Target, a DUF4625 domain-containing protein from Cytophagales: MNTKTENPYLMKHTYYTFFFAMLICNACSVGVKKDLGTGLFHTVSGFSVDEVLLVGPDNQTKSDNVVNFNSTVAIVAQGLRGYELKEGKAFPGLMLQVTDGSGTAVINEADLFANTEGYSPEDASIIRGTVTVGAPMKAGETYHVKMRIWDKNKIETELTAEIDIKVKE

Starting minibinder: MSIRIAYAKIGPGGLANGVATLSAPTEEEARRKEAAARERFPDANISVDLSYNPSTDRYEVSIRVHDVSEAEEERFMAEAVELLAA

Modelled complex:
């Protein structure tokens, strides 16, 4: 909010106009959301999505980013829509990567749906990427988890989810 | 020796895909694990890959399963991990 006493001059109008124009140019089917409790951050372009959640081994939504050693953690996209169908089937790709603090990949899967034969759009609307949290990861360290879902029939259509997880003993 | 695991599940009652990957200390060990895995897992829904990772200067063996039930995926991954860890 700007008040009349703040530089209401051309520069303020230009700033808001530039910001609004940037949003219009960048908002062509792009969404951005961050969960403040976990730090889970996602962007979506071309797709629409109902929820992106961090889920623990009990299949319950996590409220923080702390994961026990010798456990699992998953990123779940629910209500994912916008696939270009071929013969009624969706063809998602799924990249899943975990890197340590130096940027070295601990897990680096380019496509967990490689060599699959397509899925119904109902099935492809729910995608879970799960990683194990254990050796060679170390307790007390932080790891960056990245998941990317894309439409193999329309490669600009994608969802990206990222989060740092803290590994606890 | 380090073994890392990733899973993907699709749909509410849907199919699962998983991978277990060993970063082997030597090329010889990697090739031995590759051969053992190909013998153990001849099924069409399972693939075994040997690759070189230049970032770590190590050979990696991946055992992948795709388009199976969640229960079958869990069983296959447990078997794959056991083989890779042996």
């Amino acid at each position: 909010m700007n008040t009349k006493t703040e530089n209401p001059y051309l520069m303020k109008h230009t700033y808001y106009t530039f910001f609004f124009a940037m949003l219009i140019c960048n908002a062509c089917s792009v969404g951005v959301k961050k969960d403040l409790g976990t730090g889970l951050f996602h962007t979506v372009s071309g797709f629409s999505v109902d929820e992106v959640l961090l889920v623990g081994p009990d299949n319950q939504t996590k409220s923080d980013n702390v994961v026990n050693f010798n456990s699992t953690v998953a990123i779940v996209a629910q209500g994912l829509r916008g696939y270009e169908l071929k013969e009624g089937k969706a063809f998602p790709g799924l990249m899943l990567q975990v890197t340590d603090g130096s940027g070295t990949a601990v897990i680096n899967e380019a496509d967990l749906f490689a060599n699959t034969e397509g899925y119904s759009p109902e099935d492809a609307s729910i995608i879970r990427g799960t990683v194990t949290v254990g050796a060679p990861m170390k307790a007390g360290e932080t790891y960056h988890v990245k998941m990317r879902i894309w439409d193999k029939n329309k490669i600009e259509t994608e969802l990206t989810a990222e989060i740092d997880i803290k590994v606890k003993e | 020796m380090s073994i890392r695991i990733a899973y993907a599940k699709i749909g509410p009652g849907g199919l699962a895909n998983g991978v277990a990957t060993l970063s082997a200390p030597t090329e010889e060990e990697a090739r031995r694990k590759e051969a053992a895995a190909r013998e153990r897992f001849p099924d069409a829904n399972i693939s075994v890959d040997l690759s070189y990772n230049p970032s770590t200067d190590r050979y990696e063996v991946s055992i992948r399963v795709h388009d199976v039930s969640e229960a079958e995926e869990e069983r296959f991954m447990a078997e794959a991990v056991e083989l890779l860890a042996a």

All structures and binding outcomes here are computed predictions, not measurements.

## Design 1

Problem: Is Lys9Arg/Ile10Tyr/Arg64Leu expected to increase the binder's affinity?

Solution: No; a large decrease is expected. In the starting binder, Lys9 pairs backbones with target Arg128, Ile10 nestles among target Phe113, Tyr119, Ala124 and Ile127, and Arg64 forms a salt bridge with target Glu109. The variant has no reliable placement, and no single swap can be blamed.

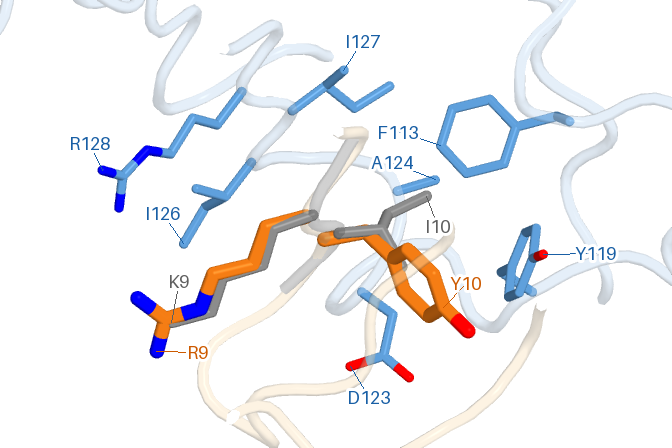
Ile10Tyr and Lys9Arg near target Phe113, Tyr119 and Arg128, with old side chains gray, new ones orange and target residues blue. Each close-up shows one of several predicted models, with close polar atoms joined by dashes; the description keeps to bonds found in a majority of the models.

## Design 2

Problem: If you try Arg4Met/Ala6His/Ile10Asp, what outcome do you anticipate?

Solution: A steep decline in predicted binding. Binder Arg4 originally lies against target Val106 and Ile107, but the variant cannot be docked with confidence. Putting a charge in Ile10's largely nonpolar site is plausibly costly, though all three first-strand swaps could contribute.

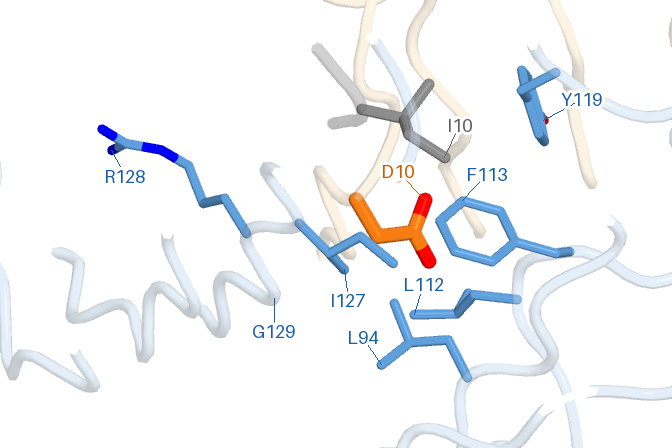
Ile10Asp, overlaid on the earlier pose, near target Phe113, Tyr119 and Ile127.

## Design 3

Problem: In which direction does Ala6Asn alone push binding?

Solution: Sharply downward, in the prediction. Binder Ala6 grazes target Leu96, Ile107, Glu109, Leu112 and Thr130; with asparagine, no convincing complex emerges. This mostly hydrophobic spot probably has little room for a larger, polar group.

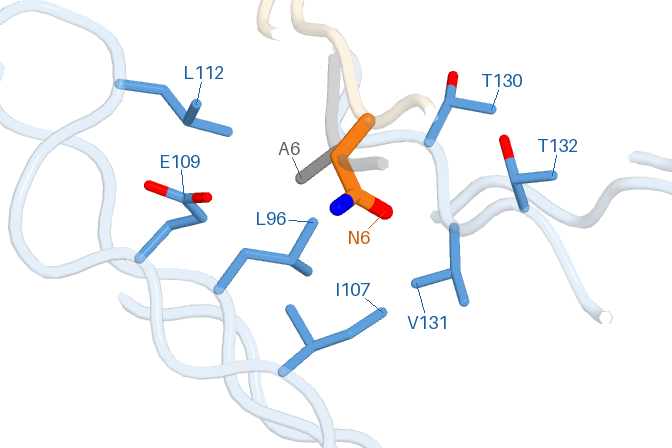
Ala6Asn among target Leu96, Ile107, Leu112 and Thr130.

## Design 4

Problem: Is the Ile10Leu variant predicted to be the better binder?

Solution: Yes, predicted better, and it becomes the running best. Leucine keeps isoleucine's contacts with target Phe113, Tyr119, Ala124 and Ile127, and also reaches Asp123. Similarly hydrophobic but branching farther from the backbone, it may fit this patch more comfortably.

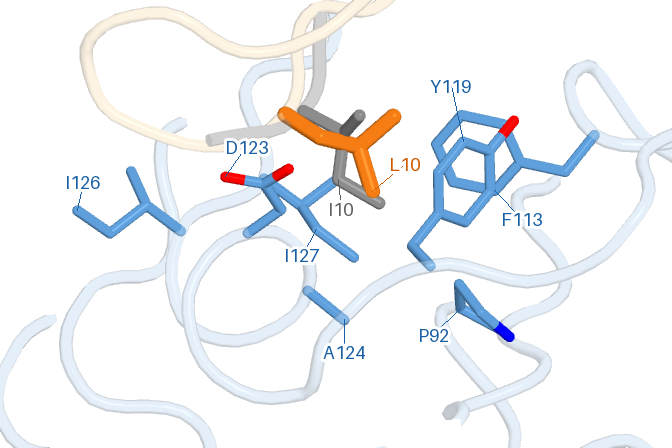
Ile10Leu beside target Phe113, Tyr119, Asp123 and Ala124.

## Design 5

Problem: Is Asp67Gly expected to raise affinity over the running best?

Solution: No; a decrease is expected. Asp67, on the binder's fourth strand, rests against target Thr116 and Tyr119 and hydrogen-bonds to the latter. Glycine gives up these contacts and may loosen the strand. A new hydrogen bond from binder Asn17 to the target's Leu112 backbone apparently cannot compensate.

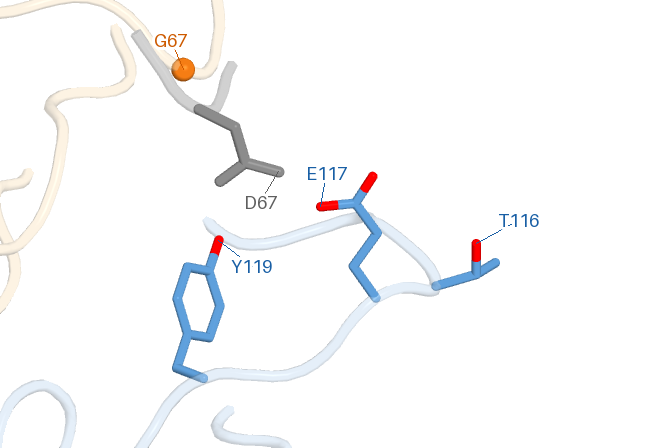
Asp67Gly near target Thr116 and Tyr119.

## Design 6

Problem: What do you anticipate for binding with Tyr7Gln?

Solution: A large predicted improvement, so the swap joins Ile10Leu in the running best. This first-strand position keeps its backbone hydrogen bond with target Thr130 but stops packing against it, and binder Ile5 loses a hydrogen bond to target Thr132. These contacts do not explain the gain.

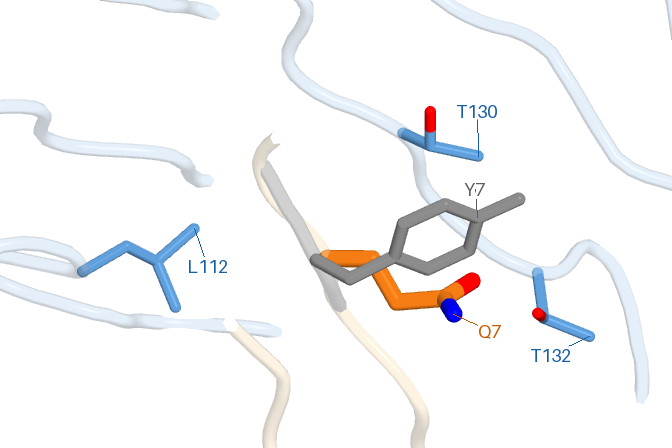
Tyr7Gln near target Thr130 and Thr132.

## Design 7

Problem: Which way does Leu10Tyr push binding?

Solution: Downward, as modelled. Tyrosine still meets target Phe113 and Tyr119, but trades Asp123 and Ala124 for Ile127. Binder Gly13 loses its hydrogen bond to target Asp123, and binder Leu15 and Asp67 stop packing against target Tyr119. Despite some new contacts, the bulky ring seems to unsettle its neighbors.

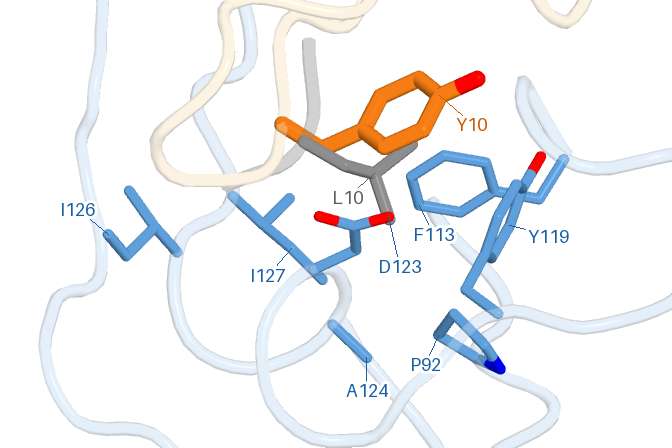
Leu10Tyr among target Phe113, Tyr119 and Ile127.

## Design 8

Problem: Is Ile5Met/Gln7Asp/Leu15Ala predicted to bind better?

Solution: No, predicted comparable, so the running best stands. Binder positions 5 and 7 keep their backbone pairing with target Thr132 and Thr130, each adding a hydrogen bond, and binder Ala15 still touches target Tyr119. Pairing through the backbone may be what lets these first-strand side chains vary.

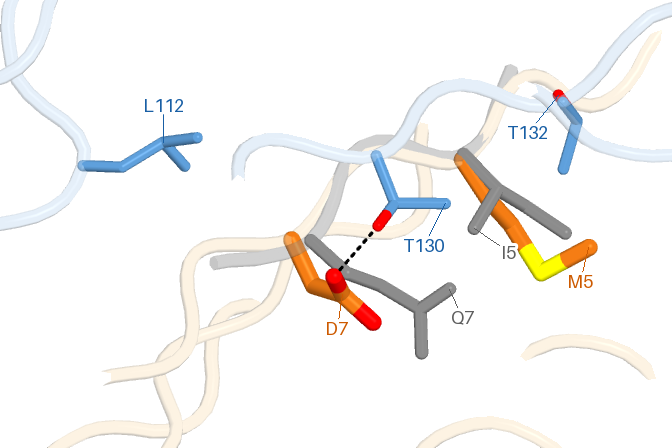
Gln7Asp and Ile5Met beside target Thr130 and Thr132.

## Design 9

Problem: Is Arg64Gln expected to increase affinity?

Solution: No; little change is expected, and arginine stays. The fourth-strand salt bridge to target Glu109 gives way to a hydrogen bond with the target's Leu112 backbone, while binder Val19 and His66 gain contacts with target Leu112 and Asn115, respectively. The bridge appears replaceable.

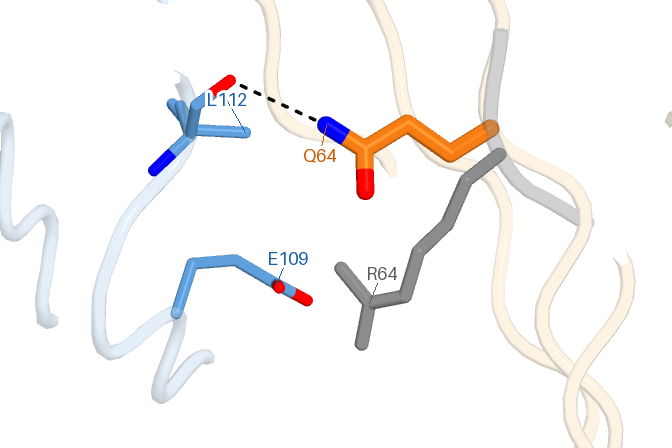
Arg64Gln near target Glu109 and Leu112.

## Design 10

Problem: If you try His66Asn, what outcome do you anticipate?

Solution: Essentially no change in predicted binding, and the swap is dropped. On the binder's fourth strand, histidine only brushes target Asn115 and Thr116, and asparagine sits just as lightly by Leu112 and Asn115. Neither seems to contribute much.

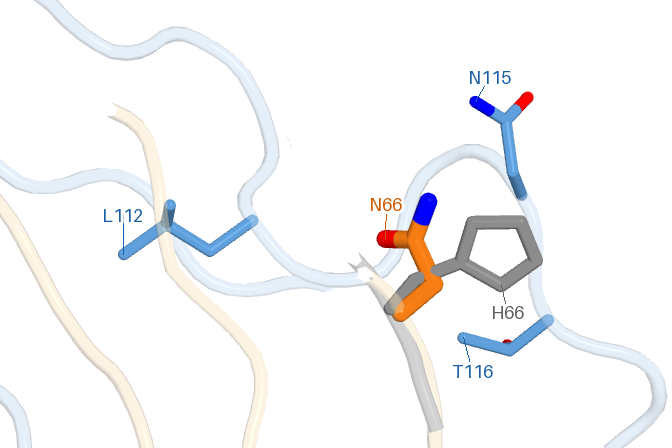
His66Asn near target Leu112, Asn115 and Thr116.

## Design 11

Problem: In which direction does Ser2Asp/Gln7Arg/Tyr52Phe push binding?

Solution: Nowhere; predicted binding stays put, as does the running best. Binder position 2 still touches target Pro136, and position 52 still lacks a lasting contact. Binder Arg7 preserves the backbone bond with target Thr130. Comparable designs now carry either charge at position 7, suggesting that charge matters little there.

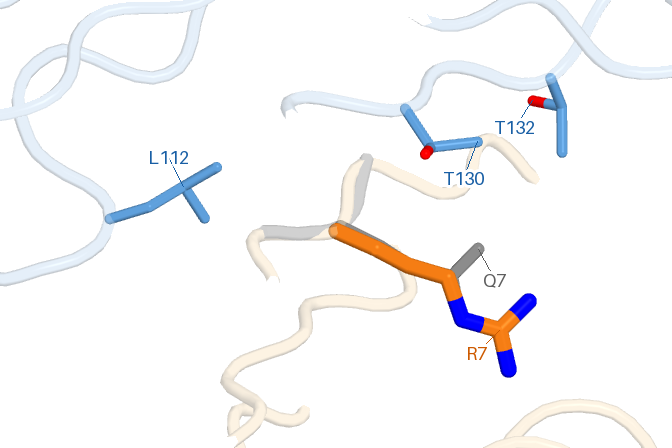
Gln7Arg beside target Thr130 and Thr132.

## Design 12

Problem: Is Ala6Lys/Arg64Asn/Asp67Glu predicted to be the better binder?

Solution: No, predicted far worse, with no trustworthy bound structure. Lysine may crowd the spot facing target Leu96 and Ile107, echoing Ala6Asn. However, the other swaps alter the partners of target Glu109 and Tyr119, so the cause remains uncertain.

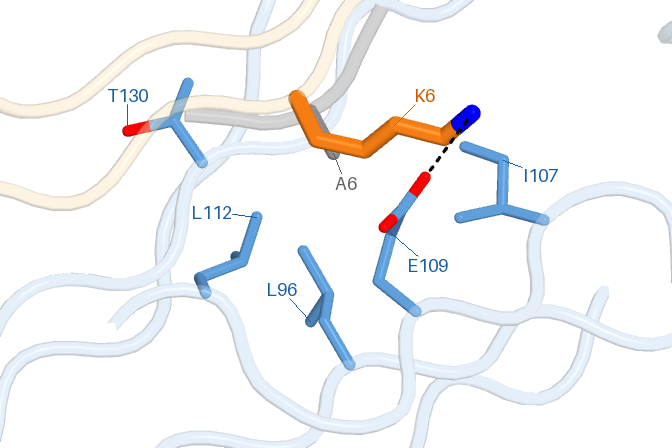
Ala6Lys among target Leu96, Ile107, Glu109 and Leu112.

## Design 13

Problem: Is Ser55Gln expected to strengthen binding?

Solution: No; no real change is expected, and serine is retained. This binder loop residue has no persistent partner, and the longer glutamine merely skims target Ala105, probably too lightly to matter.

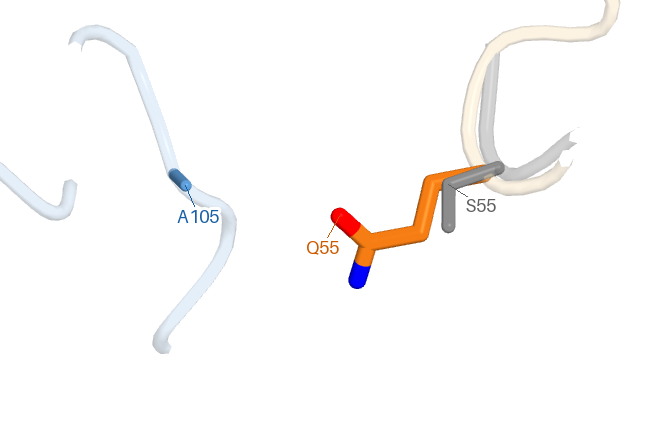
Ser55Gln near target Ala105.

## Design 14

Problem: What outcome do you anticipate from Leu10Glu/Gly11Asp/Arg64Lys?

Solution: A large decline in predicted binding, with no dependable pose. In the running best, Leu10 packs against target Phe113, Tyr119, Asp123 and Ala124, while binder loop residue Gly11 pairs backbones with target Asp123 and Ile126. The new carboxylates could spoil that packing and repel Asp123, though no swap is tested alone.

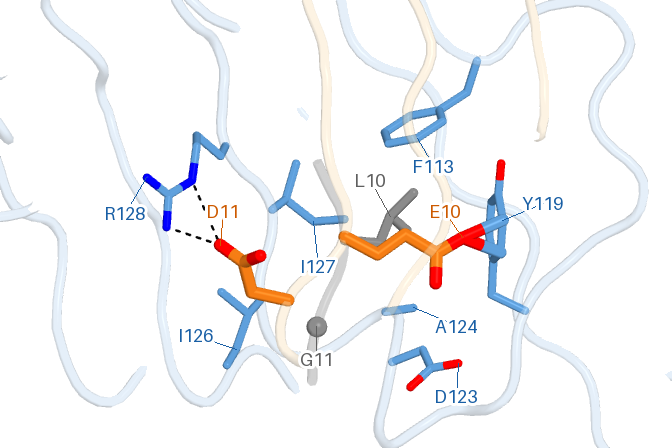
Leu10Glu and Gly11Asp near target Phe113, Asp123 and Ile126.

## Design 15

Problem: Which way does Arg4Gln move binding?

Solution: Neither way; predicted binding holds level, and the swap is not kept. Like arginine, glutamine hydrogen-bonds to the target's Val106 backbone and lies against Val106, Ile107 and Pro136. A positive charge seems unnecessary beside these nonpolar residues.

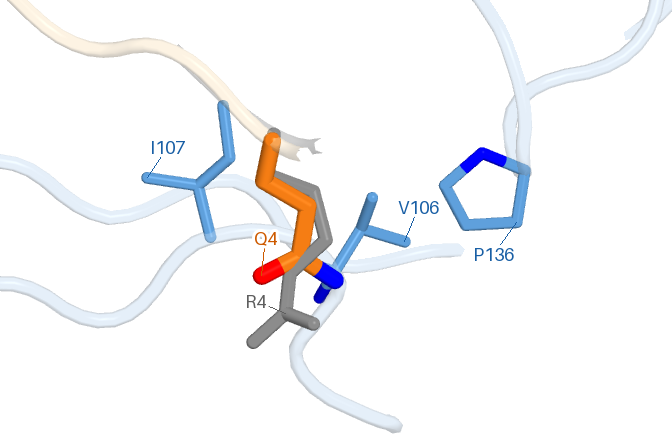
Arg4Gln beside target Val106, Ile107 and Pro136.

## Design 16

Problem: Is Arg4Thr/Leu15Pro/Asn17Ile predicted to be the better binder?

Solution: Yes, predicted better, and all three swaps are kept. Binder Thr4 retains arginine's packing without the hydrogen bond to target Val106. On the binder's second strand, Pro15 and Ile17 still meet target Tyr119 and Phe113, respectively. Binder Val19 gains target Leu112 and binder Arg64 bonds to the target's Asp111 backbone, while binder Gly13 loses its bond to target Asp123. Isoleucine may suit the Phe113 ring better than asparagine does, but the credit cannot be apportioned.

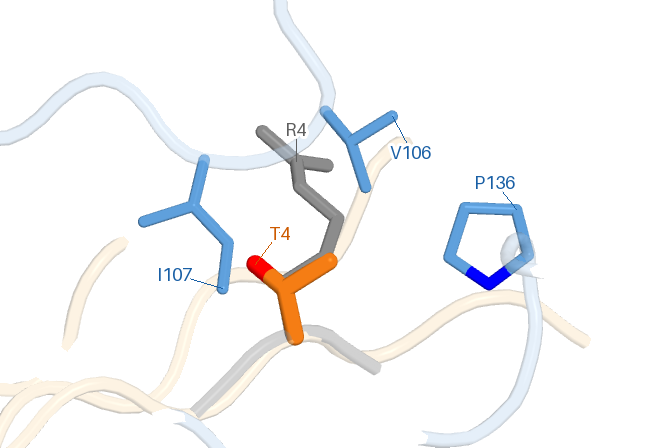
Arg4Thr beside target Val106, Ile107 and Pro136.

## What the target wants

The overall best, Arg4Thr/Tyr7Gln/Ile10Leu/Leu15Pro/Asn17Ile, has a confidently modelled interface and is predicted to bind far better than the start: MSITIAQAKLGPGGPAIGVATLSAPTEEEARRKEAAARERFPDANISVDLSYNPSTDRYEVSIRVHDVSEAEEERFMAEAVELLAA

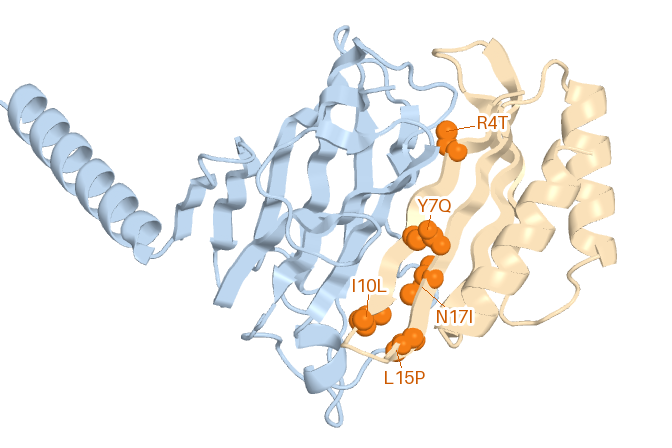
The final complex, target pale blue and binder pale orange, with side chains that differ from the start as orange spheres.

The predictions favor a binder strand and loop whose residues 5, 7, 9 and 11 pair backbones with target Thr132, Thr130, Arg128, Ile126 and Asp123. Along that strand, they prefer a small alanine at 6, glutamine over tyrosine at 7, and leucine over isoleucine or tyrosine at 10.

Around target Phe113 and Tyr119, the favored binder sets nonpolar Ala8, Leu10, Pro15 and Ile17, with Asp67 supplying a hydrogen bond. Binder position 4 covers target Val106, Ile107 and Pro136 without needing a charge, and position 64 accepts arginine or glutamine.

The predictions argue against larger polar residues at binder position 6, tyrosine at 10 and glycine at 67. Less certainly, since the evidence comes from combined swaps, they also disfavor acidic side chains at 10 and 11.